A phenylalanine sits on a loop of lymphocyte antigen 86, our target, between a lysine and a serine. It belongs to a site rich in aromatic side chains, which a 67-residue minibinder meets with two helices and a trailing loop.

Target: MKIFMTPLVALVLLCPSCSSKWTTHTACKDDKLELLYQSCDPLQDFGFSVDHCNNPLSENVNIRFGIILRYDINELFLDINLFSMQKSIFSFSYPVCEVDFPKFSFCGRKKGEKIYYAGKIHNPSFPIGKGEYHILLRLHNENNFTITCANITVISY

Starting binder: QSAIDKAKLAKYKELGKELVEYIDRKKKSSSSSSSEEKEEEAKMQEKGKEFMSLFFELNFPEFEKPQ

This is the structural model for those sequences.
Amino acid sequence: MKIFMTPLVALVLLCPSCSSKWTTHTACKDDKLELLYQSCDPLQDFGFSVDHCNNPLSENVNIRFGIILRYDINELFLDINLFSMQKSIFSFSYPVCEVDFPKFSFCGRKKGEKIYYAGKIHNPSFPIGKGEYHILLRLHNENNFTITCANITVISY
Amino acid sequence: QSAIDKAKLAKYKELGKELVEYIDRKKKSSSSSSSEEKEEEAKMQEKGKEFMSLFFELNFPEFEKPQ
Repeated sequence: MKIFMTPLVALVLLCPSCSSKWTTHTACKDDKLELLYQSCDPLQDFGFSVDHCNNPLSENVNIRFGIILRYDINELFLDINLFSMQKSIFSFSYPVCEVDFPKFSFCGRKKGEKIYYAGKIHNPSFPIGKGEYHILLRLHNENNFTITCANITVISY
Repeated sequence: QSAIDKAKLAKYKELGKELVEYIDRKKKSSSSSSSEEKEEEAKMQEKGKEFMSLFFELNFPEFEKPQ
């Protein structure tokens, strides 16, 4: 019986590019709410945390996140897609950095630089209904290269 | 100055509530292609953009007061 597993293990070891799935991280966890994330960028993981996960979330929560820029961001766009049962139920896009309008200090940064944020975020503080919510966030630049990509799972108990 | 920030915060909270309620309704419904549902989706997409605009303005106030 155990001999059957040997060919499969050998196949995995001979395919060095086959397996590169990022781990699912816990950004915060509480009795009533849990926030998970997983990078969907095959080239890098990223750091993200939230200091507490009460439901409803506090009006201000402290977050930390950091990425290394693999591409310039003269422009930066955010795509948001919300899923239920693997079906897209809502999506939209928002321009975070635009060339002609003053923006955040990180707009216009170059490949190889870091973006790090640690600070308070205003939260709508609306109770999240029981269930599991799946959100895909993708940041991309003017050439449609992925800057970061996140599969987010929100679990409300 | 404080009153302006309170108005933006109130709108931000209102939009967040509307978006969560819409998402909860869509989780329960079967897919549909009616023109009424497509109009509602387009309206909610615009509210999503407005919500993100307020999120950035409230948390990164460099937008708020250009001279």

Every structure and binding effect here is computed rather than measured, and would need confirming by experiment. Each round alters the template, the best design so far, beginning with the starting binder.

Round 1. Does tyrosine in place of Ser53, in helix 2, improve binding?

Prediction: No, binding is worse. Both side chains rest against target Tyr94, but the binder loses contacts with target Phe90, Phe92 and Pro124. The bulky ring may unsettle the helix's fit, and serine stays.

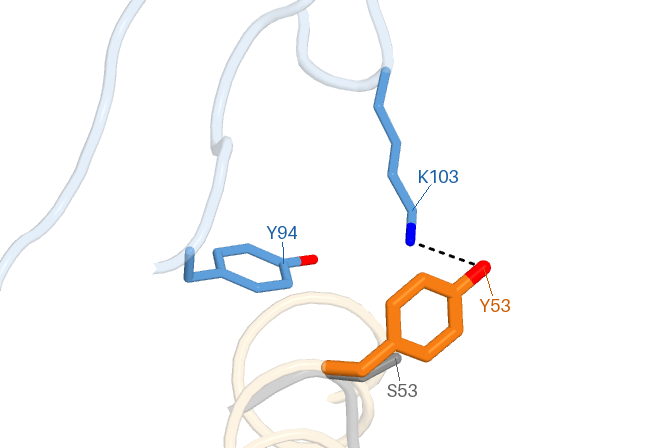
Tyrosine (orange) in place of binder Ser53 (gray), with target Tyr94 and Lys103 (blue). Here and below, any dashes link polar atoms that lie close in one sampled model; the discussion ignores those that don't recur across predictions.

Round 2. Is tyrosine in place of Leu58, in helix 2, favourable or unfavourable?

Prediction: Neither; it looks neutral. Leucine only grazes target His122, and tyrosine finds no lasting partner, so the template stands.

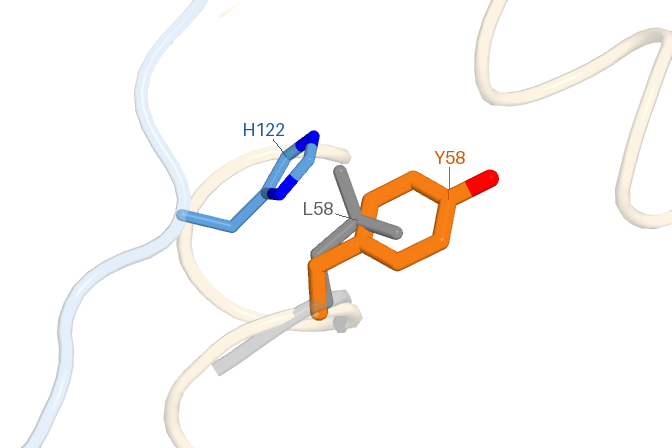
Tyrosine in place of Leu58, with target His122.

Round 3. Does arginine in place of Tyr22, in helix 1, disrupt association with the target?

Prediction: No, association is essentially unaffected. Arginine gives up tyrosine's contact with target Phe90, and the binder shifts. Further contacts go, while new ones with target Ile89 and Met85 may compensate. We keep tyrosine.

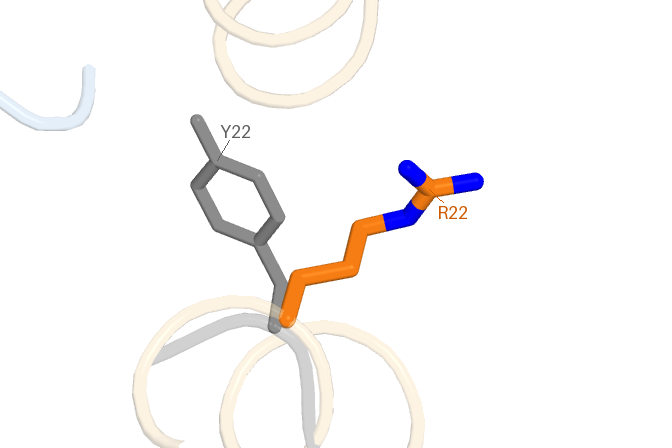
Arginine in place of Tyr22, with the old binder laid onto the new pose.

Round 4. Do glutamine in place of Glu41, in helix 2, and leucine in place of Glu62, in the loop, favour or disfavour binding?

Prediction: Together they do neither. Position 41 loses a marginal contact with target Phe90. Leucine settles against target Phe104, our opening phenylalanine, which glutamate only brushes. Neither substitution is kept.

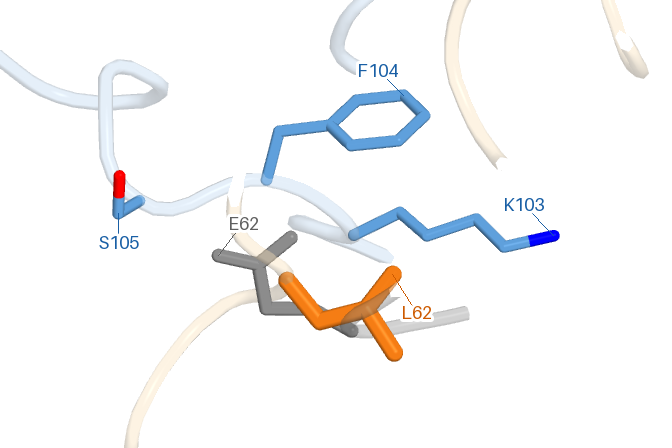
Leucine in place of Glu62, with target Lys103, Phe104 and Ser105.

Round 5. Do lysine in place of Gln45, in helix 2, and isoleucine in place of Lys65, in the loop, improve binding?

Prediction: Yes, binding goes up. Lysine at 45 keeps glutamine's contacts with target Phe90 and Phe92, though not its hydrogen bond to the backbone of target Ser91. Position 65, previously unengaged, now lies against target Pro102, Lys103 and Phe104. Backbone hydrogen bonds also join binder Ile65 to target Lys103, and binder Phe63 to target Ser105.

Isoleucine is hydrophobic and suits an extended backbone, so it may help the two loops pair, but we cannot credit either substitution alone. Both enter the template.

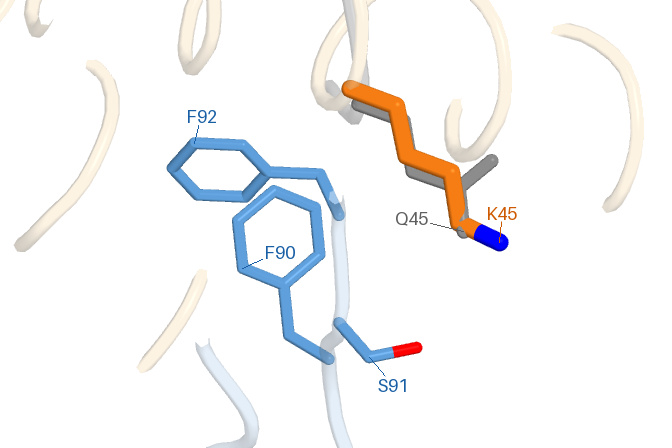
Lysine in place of Gln45, with target Phe90, Ser91 and Phe92.

Round 6. Is methionine in place of Glu64, in the loop, favourable or unfavourable?

Prediction: Favourable. Both residues touch target Phe104, and binder Phe63 actually loses a hydrogen bond to target Ser105, so the contacts alone do not explain the gain. A nonpolar side chain plausibly suits the aromatic ring better than a carboxylate, which is costly to shield from water. Methionine joins the template.

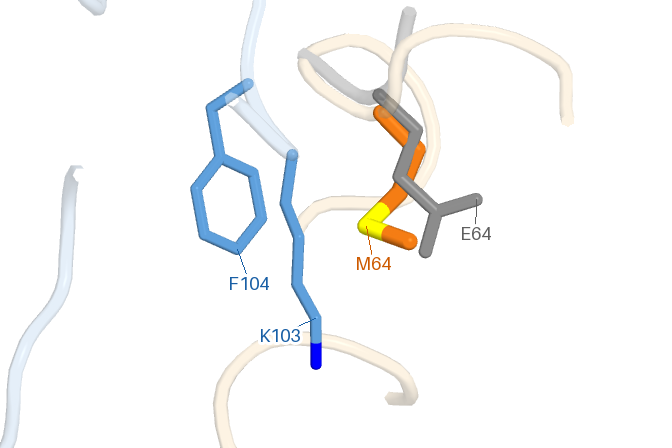
Methionine in place of Glu64, with target Lys103 and Phe104.

Round 7. Does methionine in place of Leu9, in helix 1, disrupt association?

Prediction: No, association is much the same. These similarly sized hydrophobic residues both lean on target His122, and leucine remains.

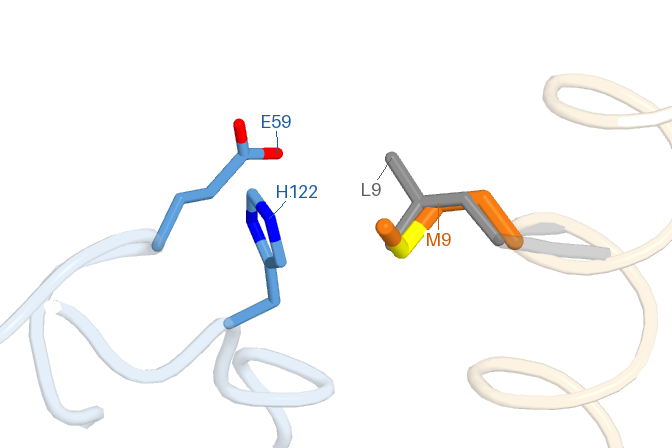
Methionine in place of Leu9, with target Glu59 and His122.

Round 8. Does aspartate in place of Ser53 favour or disfavour binding?

Prediction: It does neither. Aspartate keeps serine's contact with target Tyr94, adding a hydrogen bond to it and a salt bridge to target Lys103. Those bonds may only repay the cost of stripping water from the charge. Serine stays.

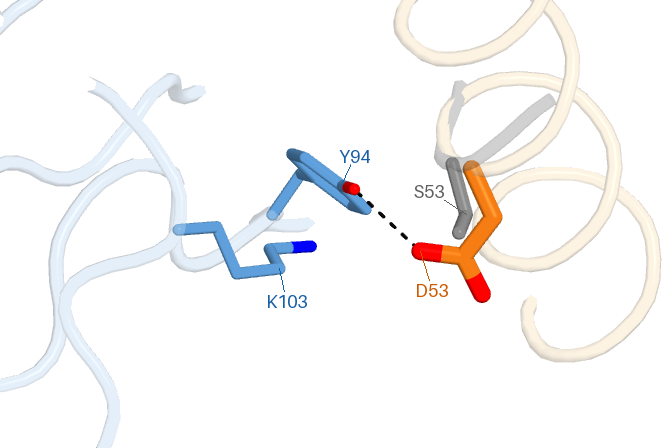
Aspartate in place of Ser53, with target Tyr94 and Lys103.

Round 9. Does leucine in place of Phe55, in helix 2, make the design bind better?

Prediction: No, binding stays about the same. The ring scarcely reaches target Ile121, and leucine holds no contact. Gains and losses elsewhere appear to cancel, and the template is unchanged.

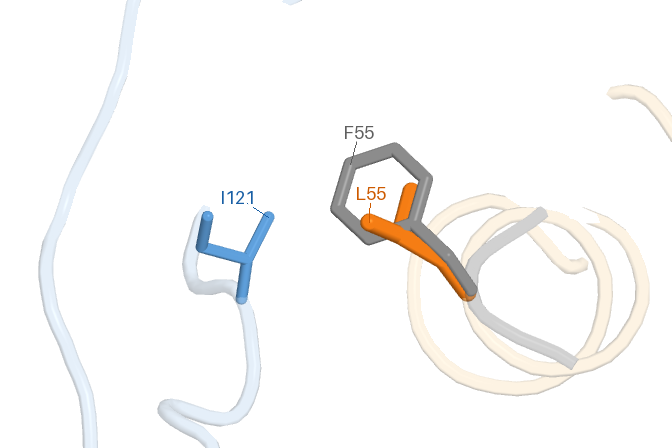
Leucine in place of Phe55, with target Ile121.

Round 10. Is glutamine in place of Lys49, in helix 2, favourable or unfavourable?

Prediction: It looks neutral. Lysine skims target Phe92, Ser93 and Tyr94, whereas glutamine hydrogen-bonds to the backbone of that serine. The bond may merely replace one with water, and we retain lysine.

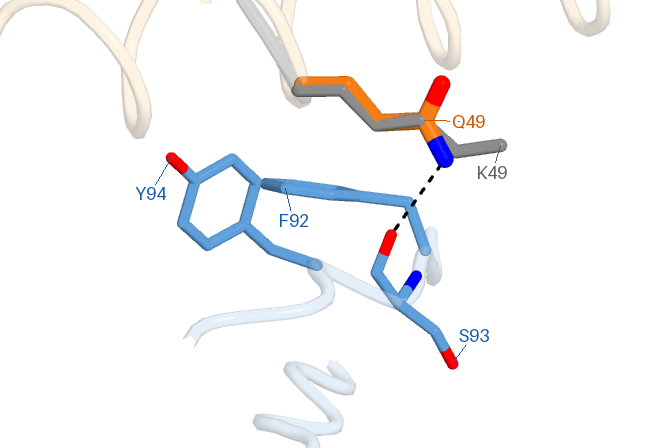
Glutamine in place of Lys49, with target Phe92, Ser93 and Tyr94.

Round 11. Does asparagine in place of Lys13, in helix 1, disrupt association?

Prediction: No, association holds steady. A salt bridge to target Glu59 and contact with target Pro124 give way to hydrogen bonds with target Ser125. The trade seems even and is not adopted.

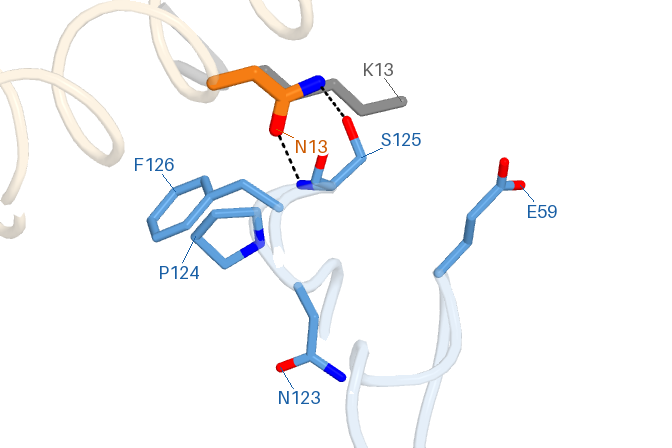
Asparagine in place of Lys13, with target Glu59, Pro124 and Ser125.

Round 12. Taken together, do glutamine in place of Lys49 and aspartate in place of Ser53 favour or disfavour binding?

Prediction: They do neither. The polar links to target Ser93, Tyr94 and Lys103, absent with the original residues, all reappear. These two neutral substitutions stay neutral in combination, and the template stands.

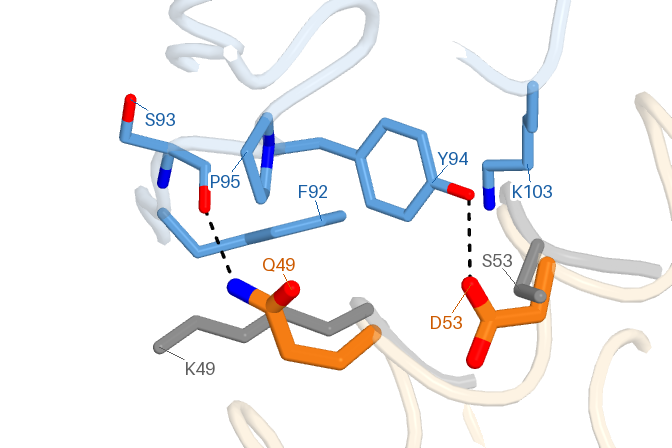
Glutamine in place of Lys49 and aspartate in place of Ser53, with target Ser93, Tyr94 and Lys103.

Round 13. Does leucine in place of Tyr12, in helix 1, improve binding?

Prediction: No, binding hardly moves. Leucine still touches target Pro124, but loses tyrosine's contacts with target His122 and Asn123, including a hydrogen bond to the histidine's backbone. New contacts, such as binder Leu58 against that histidine, may make up the difference. Tyrosine remains.

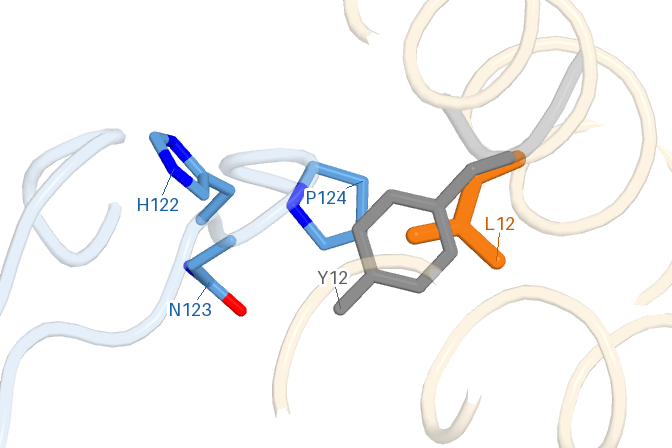
Leucine in place of Tyr12, with target His122, Asn123 and Pro124.

Round 14. Is serine in place of Lys45 favourable or unfavourable?

Prediction: Unfavourable. Serine hydrogen-bonds to the backbone of target Ser91 but forfeits the packing against target Phe90 and Phe92. Both lysine and glutamine can reach those rings, which suggests that length matters more here than the hydrogen bond. We keep lysine.

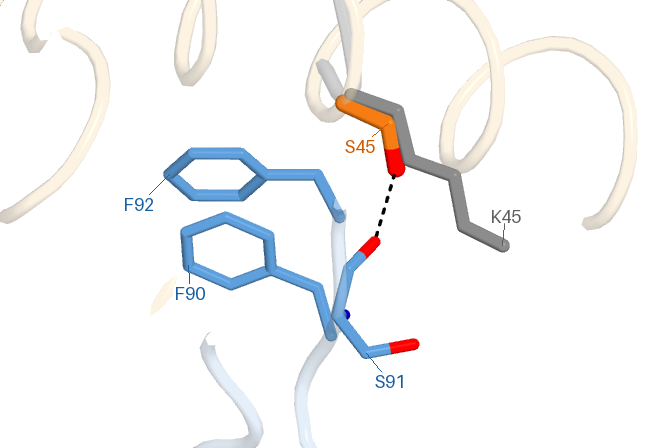
Serine in place of Lys45, with target Phe90, Ser91 and Phe92.

Round 15. Do phenylalanine in place of Tyr22 and asparagine in place of Ile23, both in helix 1, disrupt association?

Prediction: Yes, association is weakened. Phenylalanine preserves the contact with target Phe90, while asparagine retains target Leu82 but lets go of target Tyr133. A polar amide on this hydrophobic patch is the likelier cause, although neither substitution is tested alone. Both are dropped.

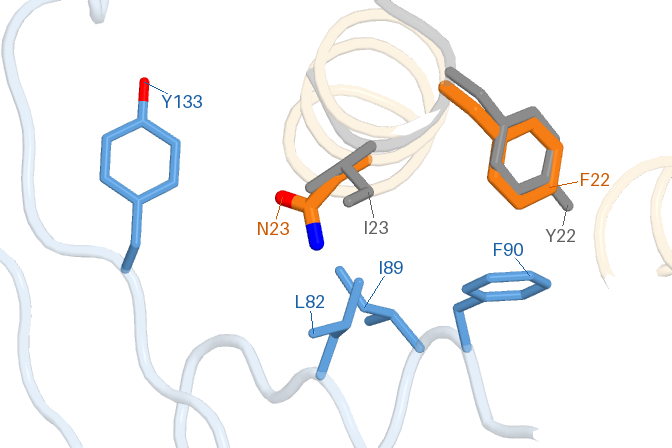
Phenylalanine in place of Tyr22 and asparagine in place of Ile23, with target Leu82, Phe90 and Tyr133.

Round 16. Does isoleucine in place of Lys27, in helix 1, favour or disfavour binding?

Prediction: It does neither. Isoleucine keeps the contact with target Tyr133 and adds target Ile89. Perhaps offsetting this, lysine's hydrogen bond to the backbone of target Glu132 disappears, as does the one from binder Asp24 to target Tyr133. Lysine stays.

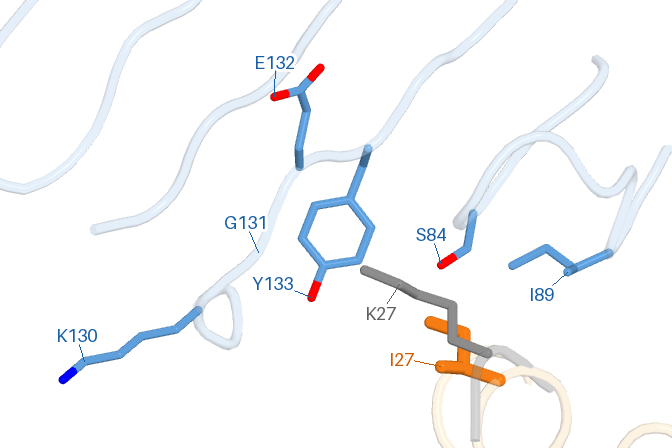
Isoleucine in place of Lys27, with target Ile89, Glu132 and Tyr133.

Round 17. Does arginine in place of Lys13 strengthen binding?

Prediction: No, binding stays about level. Arginine preserves the positive charge, the salt bridge to target Glu59 and the contact with target Pro124. Also reaching target Ser125 brings no evident benefit, so the template is unchanged.

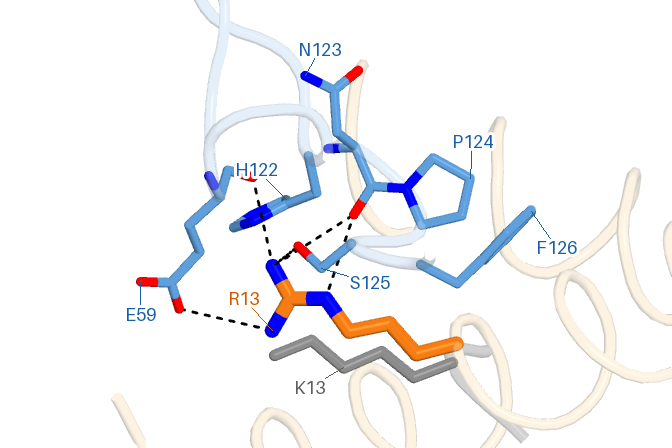
Arginine in place of Lys13, with target Glu59, Pro124 and Ser125.

Round 18. Is threonine in place of Ser53 favourable or unfavourable?

Prediction: Neither. Threonine touches target Tyr94 as serine does and adds a hydrogen bond to it. This position seems to accept compact side chains without rewarding extra bonds, and serine remains.

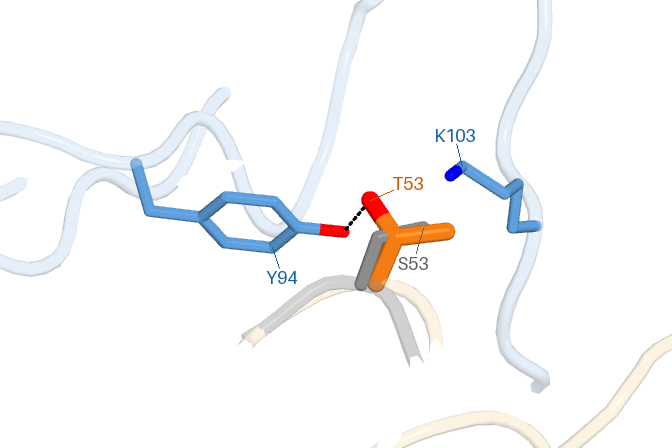
Threonine in place of Ser53, with target Tyr94 and Lys103.

Round 19. Do tyrosine in place of Lys13 and leucine in place of Met64 disrupt association?

Prediction: No, association is about the same. Tyrosine surrenders the salt bridge to target Glu59 and lies against target Asn123 and Pro124. Leucine meets target Phe104 as methionine does, consistent with a general nonpolar preference there, though the pairing could hide opposing effects. Neither is adopted.

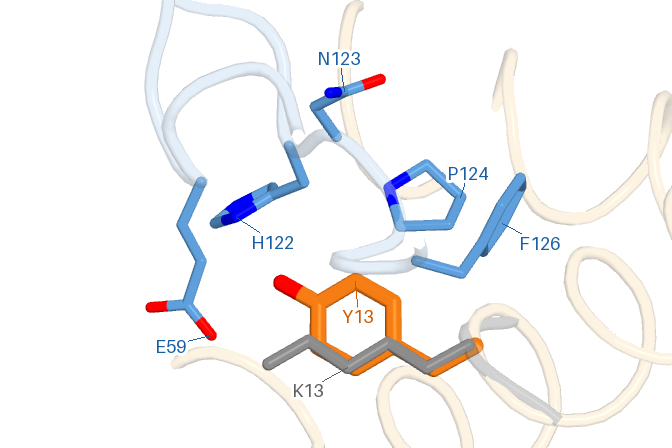
Tyrosine in place of Lys13, with target Glu59, Asn123 and Pro124.

The best design overall is the template from round 6, with lysine in place of Gln45, methionine in place of Glu64 and isoleucine in place of Lys65. It is predicted to bind better than the start, and its interface is modelled with confidence.

Final binder: QSAIDKAKLAKYKELGKELVEYIDRKKKSSSSSSSEEKEEEAKMKEKGKEFMSLFFELNFPEFMIPQ

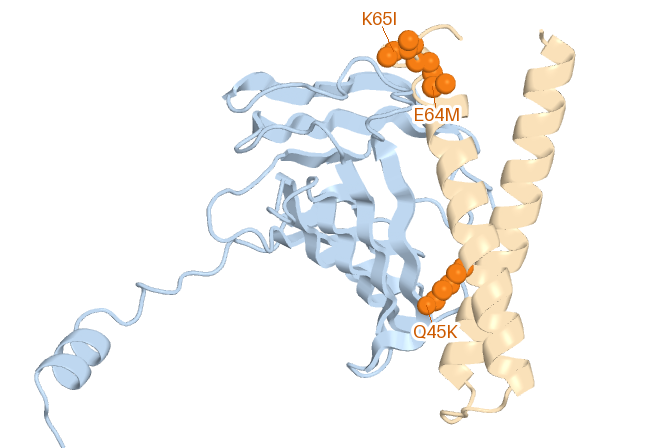
The final complex, with the target pale blue, the binder pale orange and side chains that differ from the start as orange spheres.

So what does this target want? The predictions favour a hydrophobic binder loop around target Phe104, with Phe63, a nonpolar residue such as methionine at 64, and Ile65, its backbone paired with target Lys103 and Ser105. In helix 2, they favour a long side chain at 45 across target Phe90 and Phe92, and a compact one at 53 beside target Tyr94. In helix 1, position 23 probably needs to stay hydrophobic against target Leu82 and Tyr133. Binder Met52, Phe56 and Phe60 also cover hydrophobic target surface, though no round tests them.

The predictions argue against tyrosine at 53, serine at 45, glutamate at 64 and, less certainly, asparagine at 23. Binder positions 9, 12, 13, 27, 49, 55 and 58 tolerate the substitutions tried. Added side-chain hydrogen bonds and a new salt bridge bring no predicted gain, so avoid trading away contact with the target's aromatic rings to obtain them.